User: The target is a bacterial BspA family leucine-rich repeat surface protein, possibly just one domain of it: MFDGARSFNQPLNSWNVSQVTNMSHMFAEAKSFNQPLDSWDTSNVTNMAGMFMEAKSFNQSLDSWNLTIREWKICFGD

The starting design is a 78-residue minibinder: SWLFRLARRVIPVLKKEIKVVKSKRDRRRYTRLAKRLEKMVKDPNAPDSEAEALLNIFVQYAQRDRNLMKALIQLMKQ

Predicted complex (target, then binder):
Amino acid sequence: MFDGARSFNQPLNSWNVSQVTNMSHMFAEAKSFNQPLDSWDTSNVTNMAGMFMEAKSFNQSLDSWNLTIREWKICFGD
Amino acid sequence: SWLFRLARRVIPVLKKEIKVVKSKRDRRRYTRLAKRLEKMVKDPNAPDSEAEALLNIFVQYAQRDRNLMKALIQLMKQ
């Protein structure tokens, strides 16, 4: 979990997250984080609540995640 | 509703992309979606389910258009 790691900005795209189910608040307040996550297999994730809440620098494509608009809202909201 | 607030912000995003997208098919698709969103936001009786359906179409287009994907992320960050 990288919640509160304001200076963290390391590449994570090579991580195998295919078995992860809970990404709640993973990058919450990670204000410097801006690394690609498009290789992540998020198909088993059931909780993305607040994952990018206040992740002010984050600006990477998540097109491979196939999220609905409600899931997009949940990721960035509280 | 947050869906209607988001729909109002998506309209100018689509109109901006319409001006630069190279694909004639995508330009037609984005134009049609923008018109449907405009009609819906002006209708005081439009249900949330209509807003959600149109916004999910926007998300599907963003999966194949990096300019729309970048805009979607910015919209989510407020």

Where do they meet?

Advisor: Binder helices 3 and 4, with help from helix 1, cover the target's helical Ile69, Arg70, Trp72, Lys73 and Phe76, plus a largely polar stretch from Lys56 to Asn66. The structures and the effect of each mutation are inferred from computational predictions, not measured. Each variant is compared with its parent, the best design so far.

User: What does Leu72→Lys do in binder helix 4?

Advisor: It gives a poorer predicted binder. Leucine rests against target Trp72, while the lysine variant has no reliable pose. A charge probably suits that aromatic surface badly. Leucine stays.

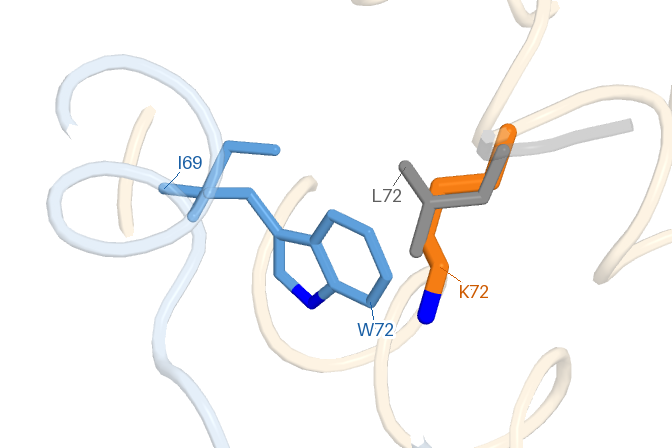
Leu72→Lys near target Ile69 and Trp72, with the old side chain gray, the new one orange and target residues blue. The close-ups each come from a single predicted structure, whose polar contacts are dashed; only those that persist from model to model count as bonds in the text.

User: And Leu55→Gly in helix 3?

Advisor: Predicted affinity is essentially unchanged. Leucine lies against target Ile69 and glycine only grazes it, so this contact seems dispensable. With no gain, the parent stays.

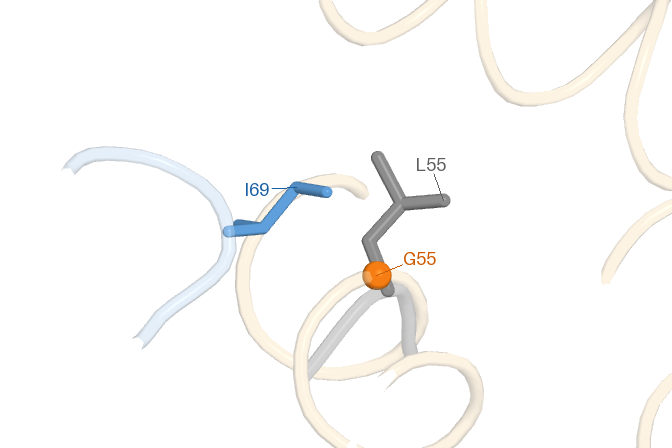
Leu55→Gly beside target Ile69.

User: What about Leu3→Val + Gln63→Tyr, in helices 1 and 3?

Advisor: The pair is predicted to boost binding and becomes the parent. Binder Gln63 touches target Asp63 and hydrogen-bonds to Asn66. Tyrosine lies against both and hydrogen-bonds to target Trp72 and the Leu67 backbone, its ring plausibly filling space while its hydroxyl reaches new partners. Binder Leu3 only brushes target Ile69 and Arg70, and valine makes no lasting contact. Tyrosine is the likelier contributor, though the mutations come together.

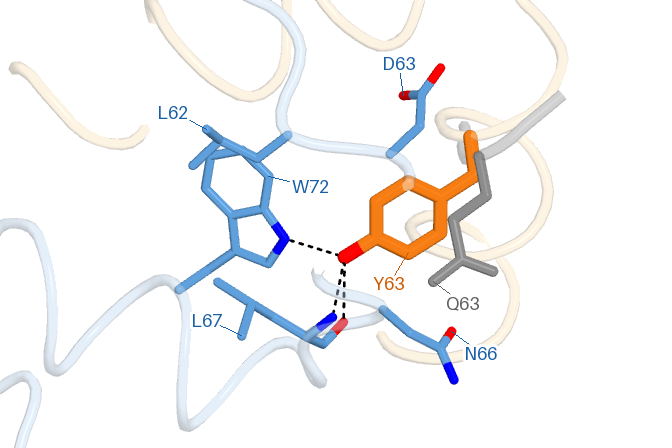
Gln63→Tyr among target Asp63, Asn66, Leu67 and Trp72.

User: How does Met69→Gln + Gln74→Glu + Met76→Leu fare in helix 4?

Advisor: Predicted affinity is higher, and all three carry forward. Binder Met69 leans on target Ser61 and Trp72; glutamine keeps the Trp72 contact and hydrogen-bonds to Asp63 and the Leu62 backbone. Binder Glu74 hydrogen-bonds to target Asn59, which Gln74 scarcely reaches in the parent. Binder Leu76 retains methionine's contacts with target Trp72 and Phe76 and adds Lys73. Polar groups meeting polar partners may explain the gain, but no single mutation can take the credit.

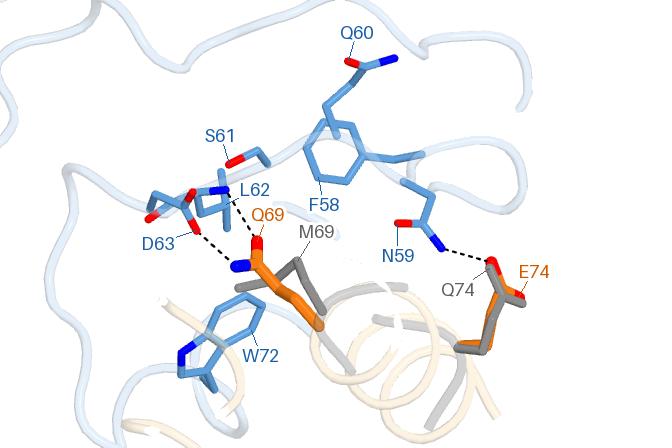
Met69→Gln and Gln74→Glu near target Asn59, Leu62, Asp63 and Trp72.

User: What happens with Glu52→Lys + Lys70→Ala?

Advisor: This is a far poorer predicted binder, with no dependable pose, so it is dropped. Glu52, in binder helix 3, forms a salt bridge with target Arg70, and lysine would set like charges together. Lys70, in binder helix 4, touches target Asn59 and makes a backbone hydrogen bond with it. Charge reversal is a plausible but unisolated cause.

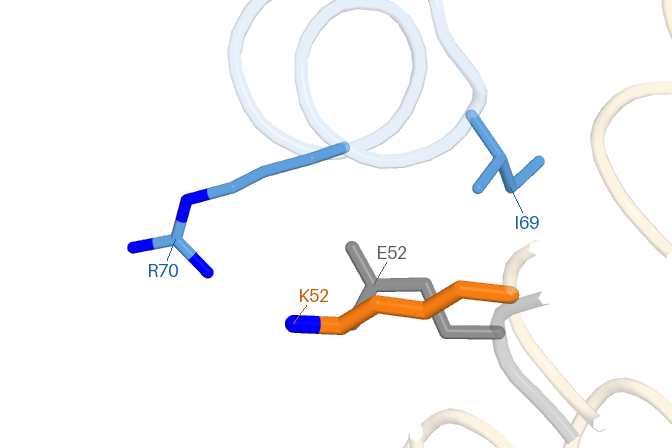
Glu52→Lys near target Ile69 and Arg70.

User: And Val59→Ser in helix 3?

Advisor: It is predicted to bind more weakly, so valine stays. Valine nestles against target Ile69 and Trp72, whereas serine only skims them and Leu67. Binder Tyr63 also loses its hold on Trp72. A small polar group probably leaves this hydrophobic spot underfilled.

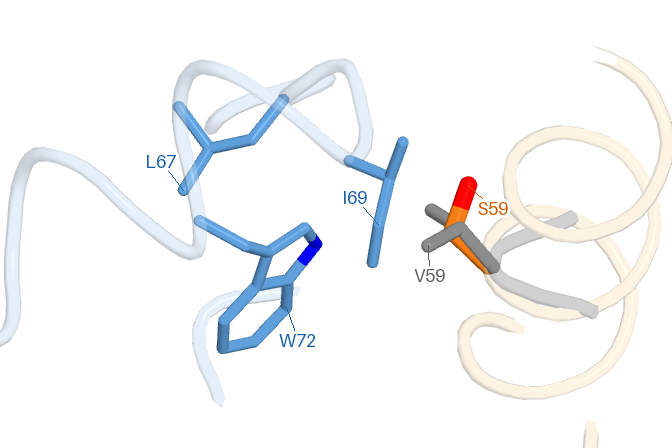
Val59→Ser near target Leu67, Ile69 and Trp72.

User: What about Tyr63→Met + Glu74→Tyr?

Advisor: Predicted affinity is much lower, and the parent stays. Methionine touches target Leu62, Asp63 and Trp72 but cannot reproduce tyrosine's hydrogen bonds to Leu67 and Trp72. Binder Tyr74 finds no stable partner, giving up glutamate's bond to target Asn59. Either loss could matter.

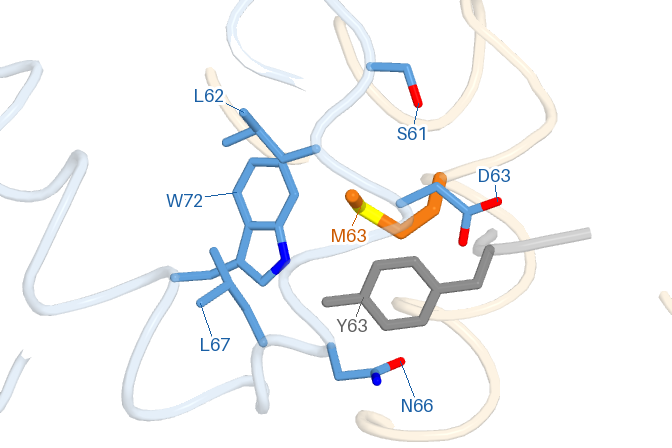
Tyr63→Met among target Leu62, Asp63, Leu67 and Trp72.

User: How about Arg66→Gln + Glu74→Gln in helix 4?

Advisor: Together they are predicted to diminish binding sharply, so neither is kept. Binder Arg66 hydrogen-bonds to both the side chain and backbone of target Asn59 and rests on Ser61; the shorter glutamine hardly reaches either residue. Binder Gln74 loses the Asn59 bond too, and binder Gln69 gives up its bonds to target Leu62 and Asp63. The polar network seems to be interdependent.

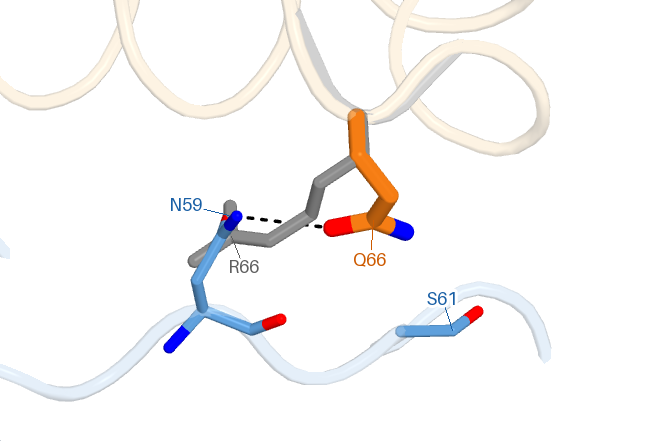
Arg66→Gln near target Asn59 and Ser61, with the parent laid onto the variant's pose.

User: And Arg66→Phe + Gln69→Arg?

Advisor: This variant is expected to be a much weaker binder and is set aside. Phenylalanine touches target Asn59 but has no side-chain donor to replace arginine's hydrogen bonds. Binder Arg69 stays against target Trp72 but bonds to Asn59 instead of Leu62 and Asp63. Both mutations disturb the polar network, so their shares are unclear.

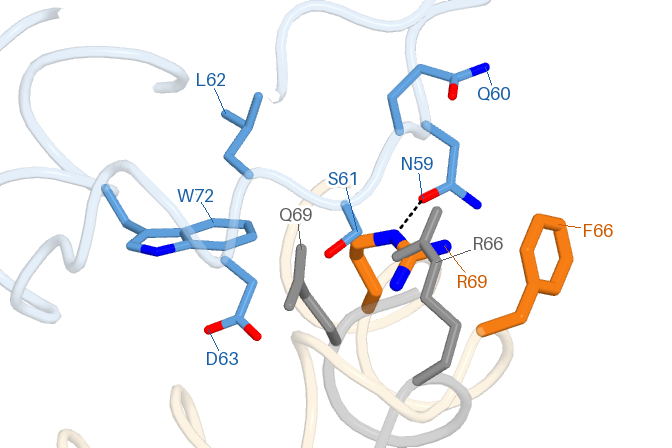
Arg66→Phe and Gln69→Arg near target Asn59, Leu62, Asp63 and Trp72.

User: What does Arg66→Tyr + Leu76→Ile do?

Advisor: It is predicted to bind far more weakly, leaving the parent in place. Tyrosine lies against target Asn59 without arginine's hydrogen bonds. Isoleucine preserves leucine's contacts with target Trp72, Lys73 and Phe76, adding a backbone hydrogen bond with Lys73. That points tentatively to binder position 66.

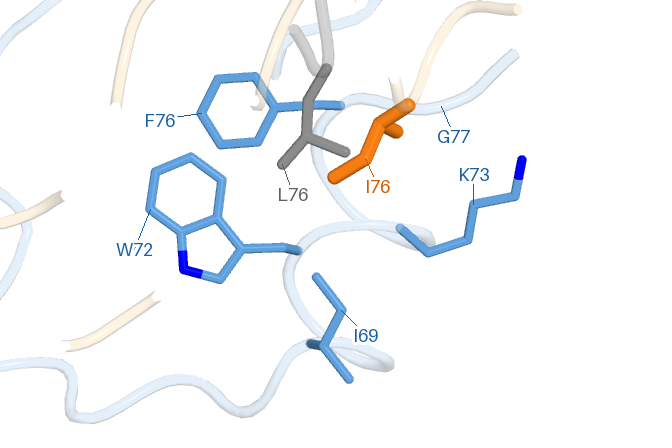
Leu76→Ile against target Trp72, Lys73 and Phe76.

User: What about Glu52→Leu + Leu55→Phe?

Advisor: Predicted affinity is far lower, no trustworthy pose emerges, and the pair is discarded. Leucine cannot form the salt bridge with target Arg70, and phenylalanine might crowd target Ile69. Glycine's tolerance at binder position 55 does not show whether extra bulk fits.

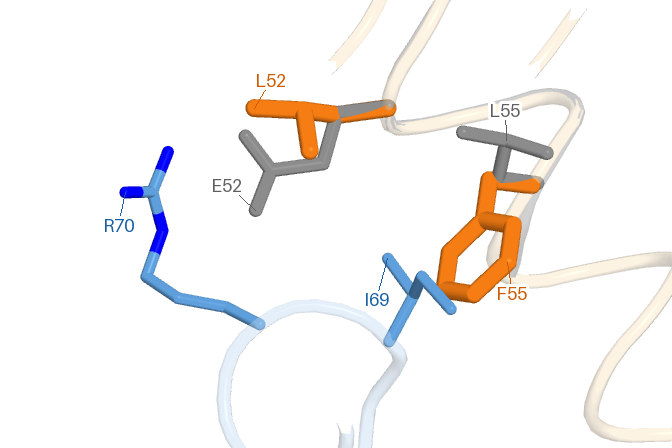
Glu52→Leu and Leu55→Phe near target Ile69 and Arg70, with the variant laid onto the parent's pose.

User: And Glu52→Tyr alone?

Advisor: The result is a much poorer predicted binder, so glutamate stays. Tyrosine touches target Ile69 and Arg70 and hydrogen-bonds to Arg70, but the salt bridge is gone, as are binder Gln69's bonds to target Leu62 and Asp63. This single mutation suggests that a neutral hydrogen bond cannot replace the charge pairing.

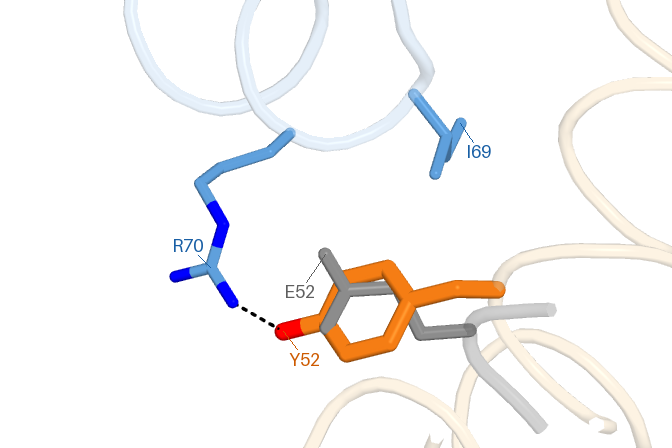
Glu52→Tyr beside target Ile69 and Arg70.

User: How does Glu52→Gln + Leu72→Thr fare?

Advisor: It is expected to be a far weaker binder, lacks a credible pose and is not kept. Glutamine has glutamate's shape without the charge that attracts target Arg70, and threonine offers target Trp72 less hydrophobic surface than leucine. Both changes could hurt, as earlier single mutations at these positions suggest.

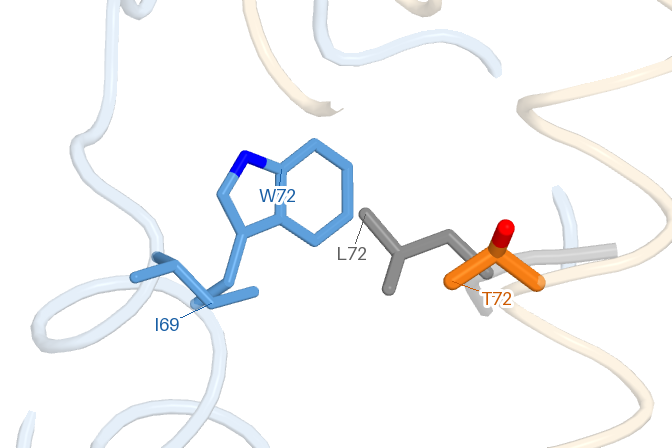
Leu72→Thr near target Ile69 and Trp72, with the variant laid onto the parent's pose.

User: What about Gln69→Arg by itself?

Advisor: It is predicted to diminish binding greatly, so glutamine remains. Arginine again trades the bonds to target Leu62 and Asp63 for one to Asn59, while touching Gln60, Ser61 and Trp72. Binder Asn56 also shifts its packing from target Ile69 to Thr68. Arginine may be too long to fit here, and it needs no help from Arg66→Phe to cause a large predicted loss.

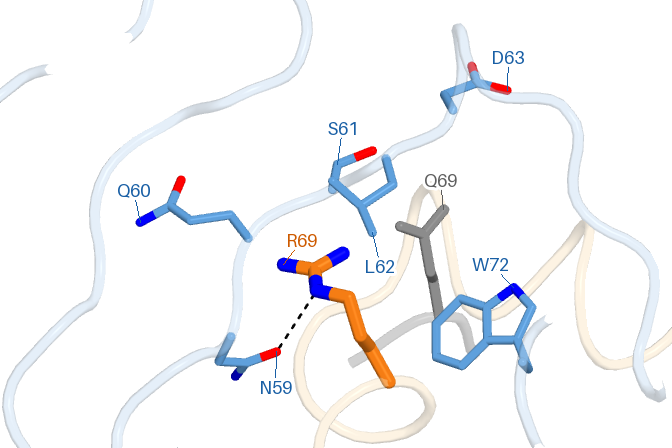
Gln69→Arg among target Asn59, Ser61, Leu62, Asp63 and Trp72.

User: And Trp2→Ile + Val59→Leu?

Advisor: Predicted affinity is much lower, with no convincing pose, and the parent stands. Trp2, in binder helix 1, spreads across target Ile69, Arg70 and Lys73, a span isoleucine probably cannot cover. Leucine might also overfill valine's place between target Ile69 and Trp72. The two effects cannot be separated.

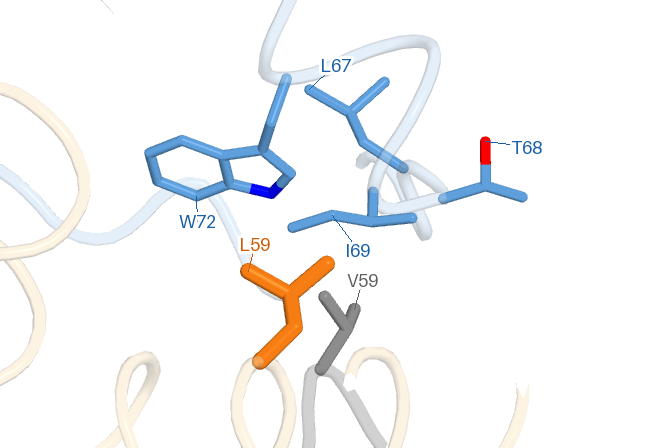
Val59→Leu near target Ile69 and Trp72.

User: What does Tyr63→Met do alone?

Advisor: It is predicted to bind much more weakly, so tyrosine is retained. Methionine keeps only the contact with target Asp63, losing Asn66, Leu67 and Trp72, and binder Gln69 no longer bonds to Asp63. This isolates tyrosine's value: hydrophobic bulk without its ring and hydroxyl appears insufficient.

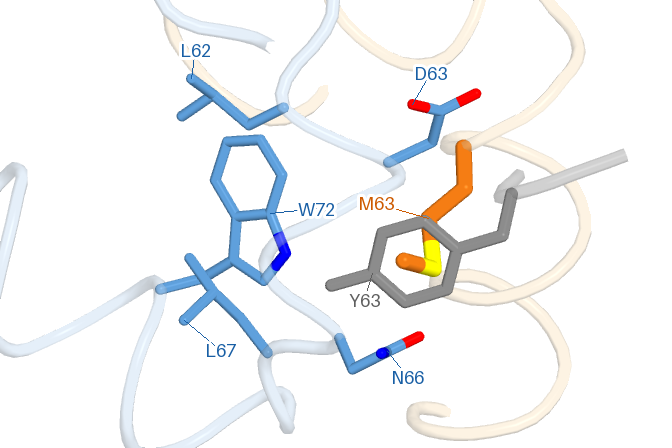
Tyr63→Met near target Asp63, Asn66, Leu67 and Trp72.

User: How about Gln69→Trp + Leu76→Val?

Advisor: This is a far poorer predicted binder and is dropped. Tryptophan lies against target Gln60, Ser61 and Trp72 and bonds to the Gln60 backbone, but forfeits glutamine's bonds to Leu62 and Asp63. Valine still touches target Trp72, Lys73 and Phe76. Bulk at binder position 69 is the likelier problem, though valine may contribute.

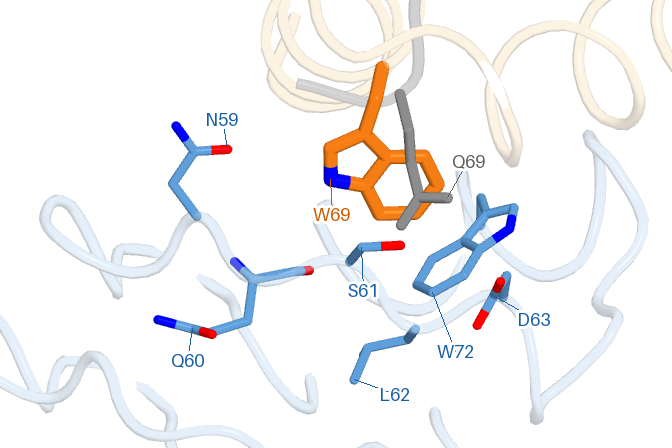
Gln69→Trp among target Gln60, Ser61, Leu62, Asp63 and Trp72.

User: And Lys70→Ser?

Advisor: It is expected to be a stronger binder and becomes the parent. Serine keeps the backbone hydrogen bond with target Asn59 and replaces lysine's packing with a further hydrogen bond to that residue. A short hydroxyl side chain seems well placed for this nearby amide.

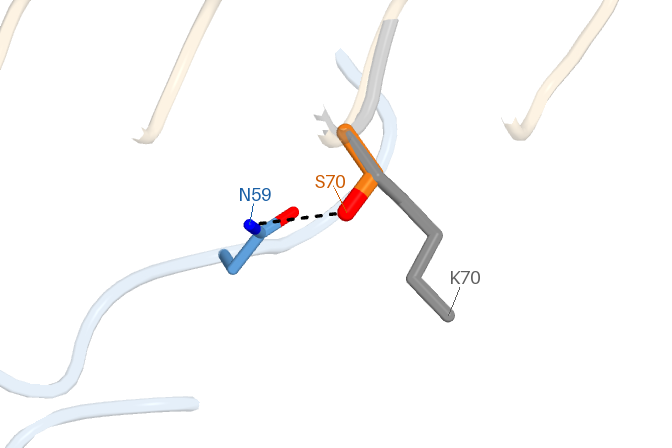
Lys70→Ser beside target Asn59.

User: What about Trp2→Gln + Ala62→Leu + Ile73→Val?

Advisor: Predicted affinity is far lower and the pose is unreliable, so none is kept. Glutamine lacks tryptophan's broad face for target Ile69, Arg70 and Lys73. Leucine adds bulk in helix 3 where alanine just brushes target Asp63. Valine shortens a helix 4 side chain that touches target Asn59, Trp72 and Phe76. Any of these could be responsible.

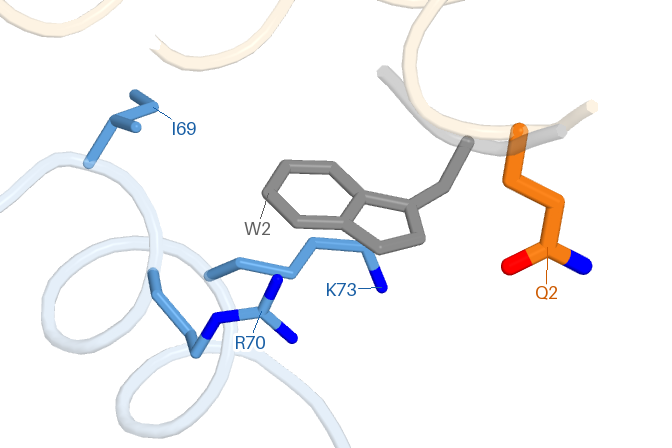
Trp2→Gln near target Ile69, Arg70 and Lys73, with the variant laid onto the parent's pose.

User: Which design is best overall?

Advisor: The one carrying Leu3→Val + Gln63→Tyr + Met69→Gln + Lys70→Ser + Gln74→Glu + Met76→Leu. It has a confidently modelled interface and is predicted to bind far more tightly than the start: SWVFRLARRVIPVLKKEIKVVKSKRDRRRYTRLAKRLEKMVKDPNAPDSEAEALLNIFVQYAYRDRNLQSALIELLKQ

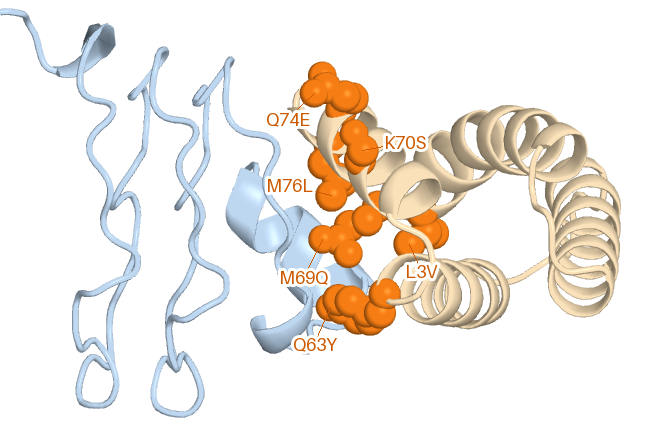
The final complex, with the target pale blue, the binder pale orange and side chains that differ from the start as orange spheres.

User: So what does this target want from a binder?

Advisor: The predictions favor a hydrophobic center with well-placed polar partners around it. Binder Val59 and Leu72 cover target Ile69 and Trp72, with Trp2, Ile73 and Leu76 extending the packing, although those three are only changed in combinations. Binder position 52 favors a negative charge facing target Arg70, and position 63 a tyrosine that both packs and hydrogen-bonds.

Along the target's polar stretch, the predictions favor binder Gln69 for target Leu62 and Asp63, and binder Ser70 for target Asn59. Binder Arg66 and Glu74 also bond to Asn59, though their individual worth is less certain. Binder Leu55 appears to matter little.

The changes to avoid are removing the charge at binder position 52, putting serine at 59 or lysine at 72, replacing tyrosine with methionine at 63, and placing arginine or probably other bulky side chains at 69.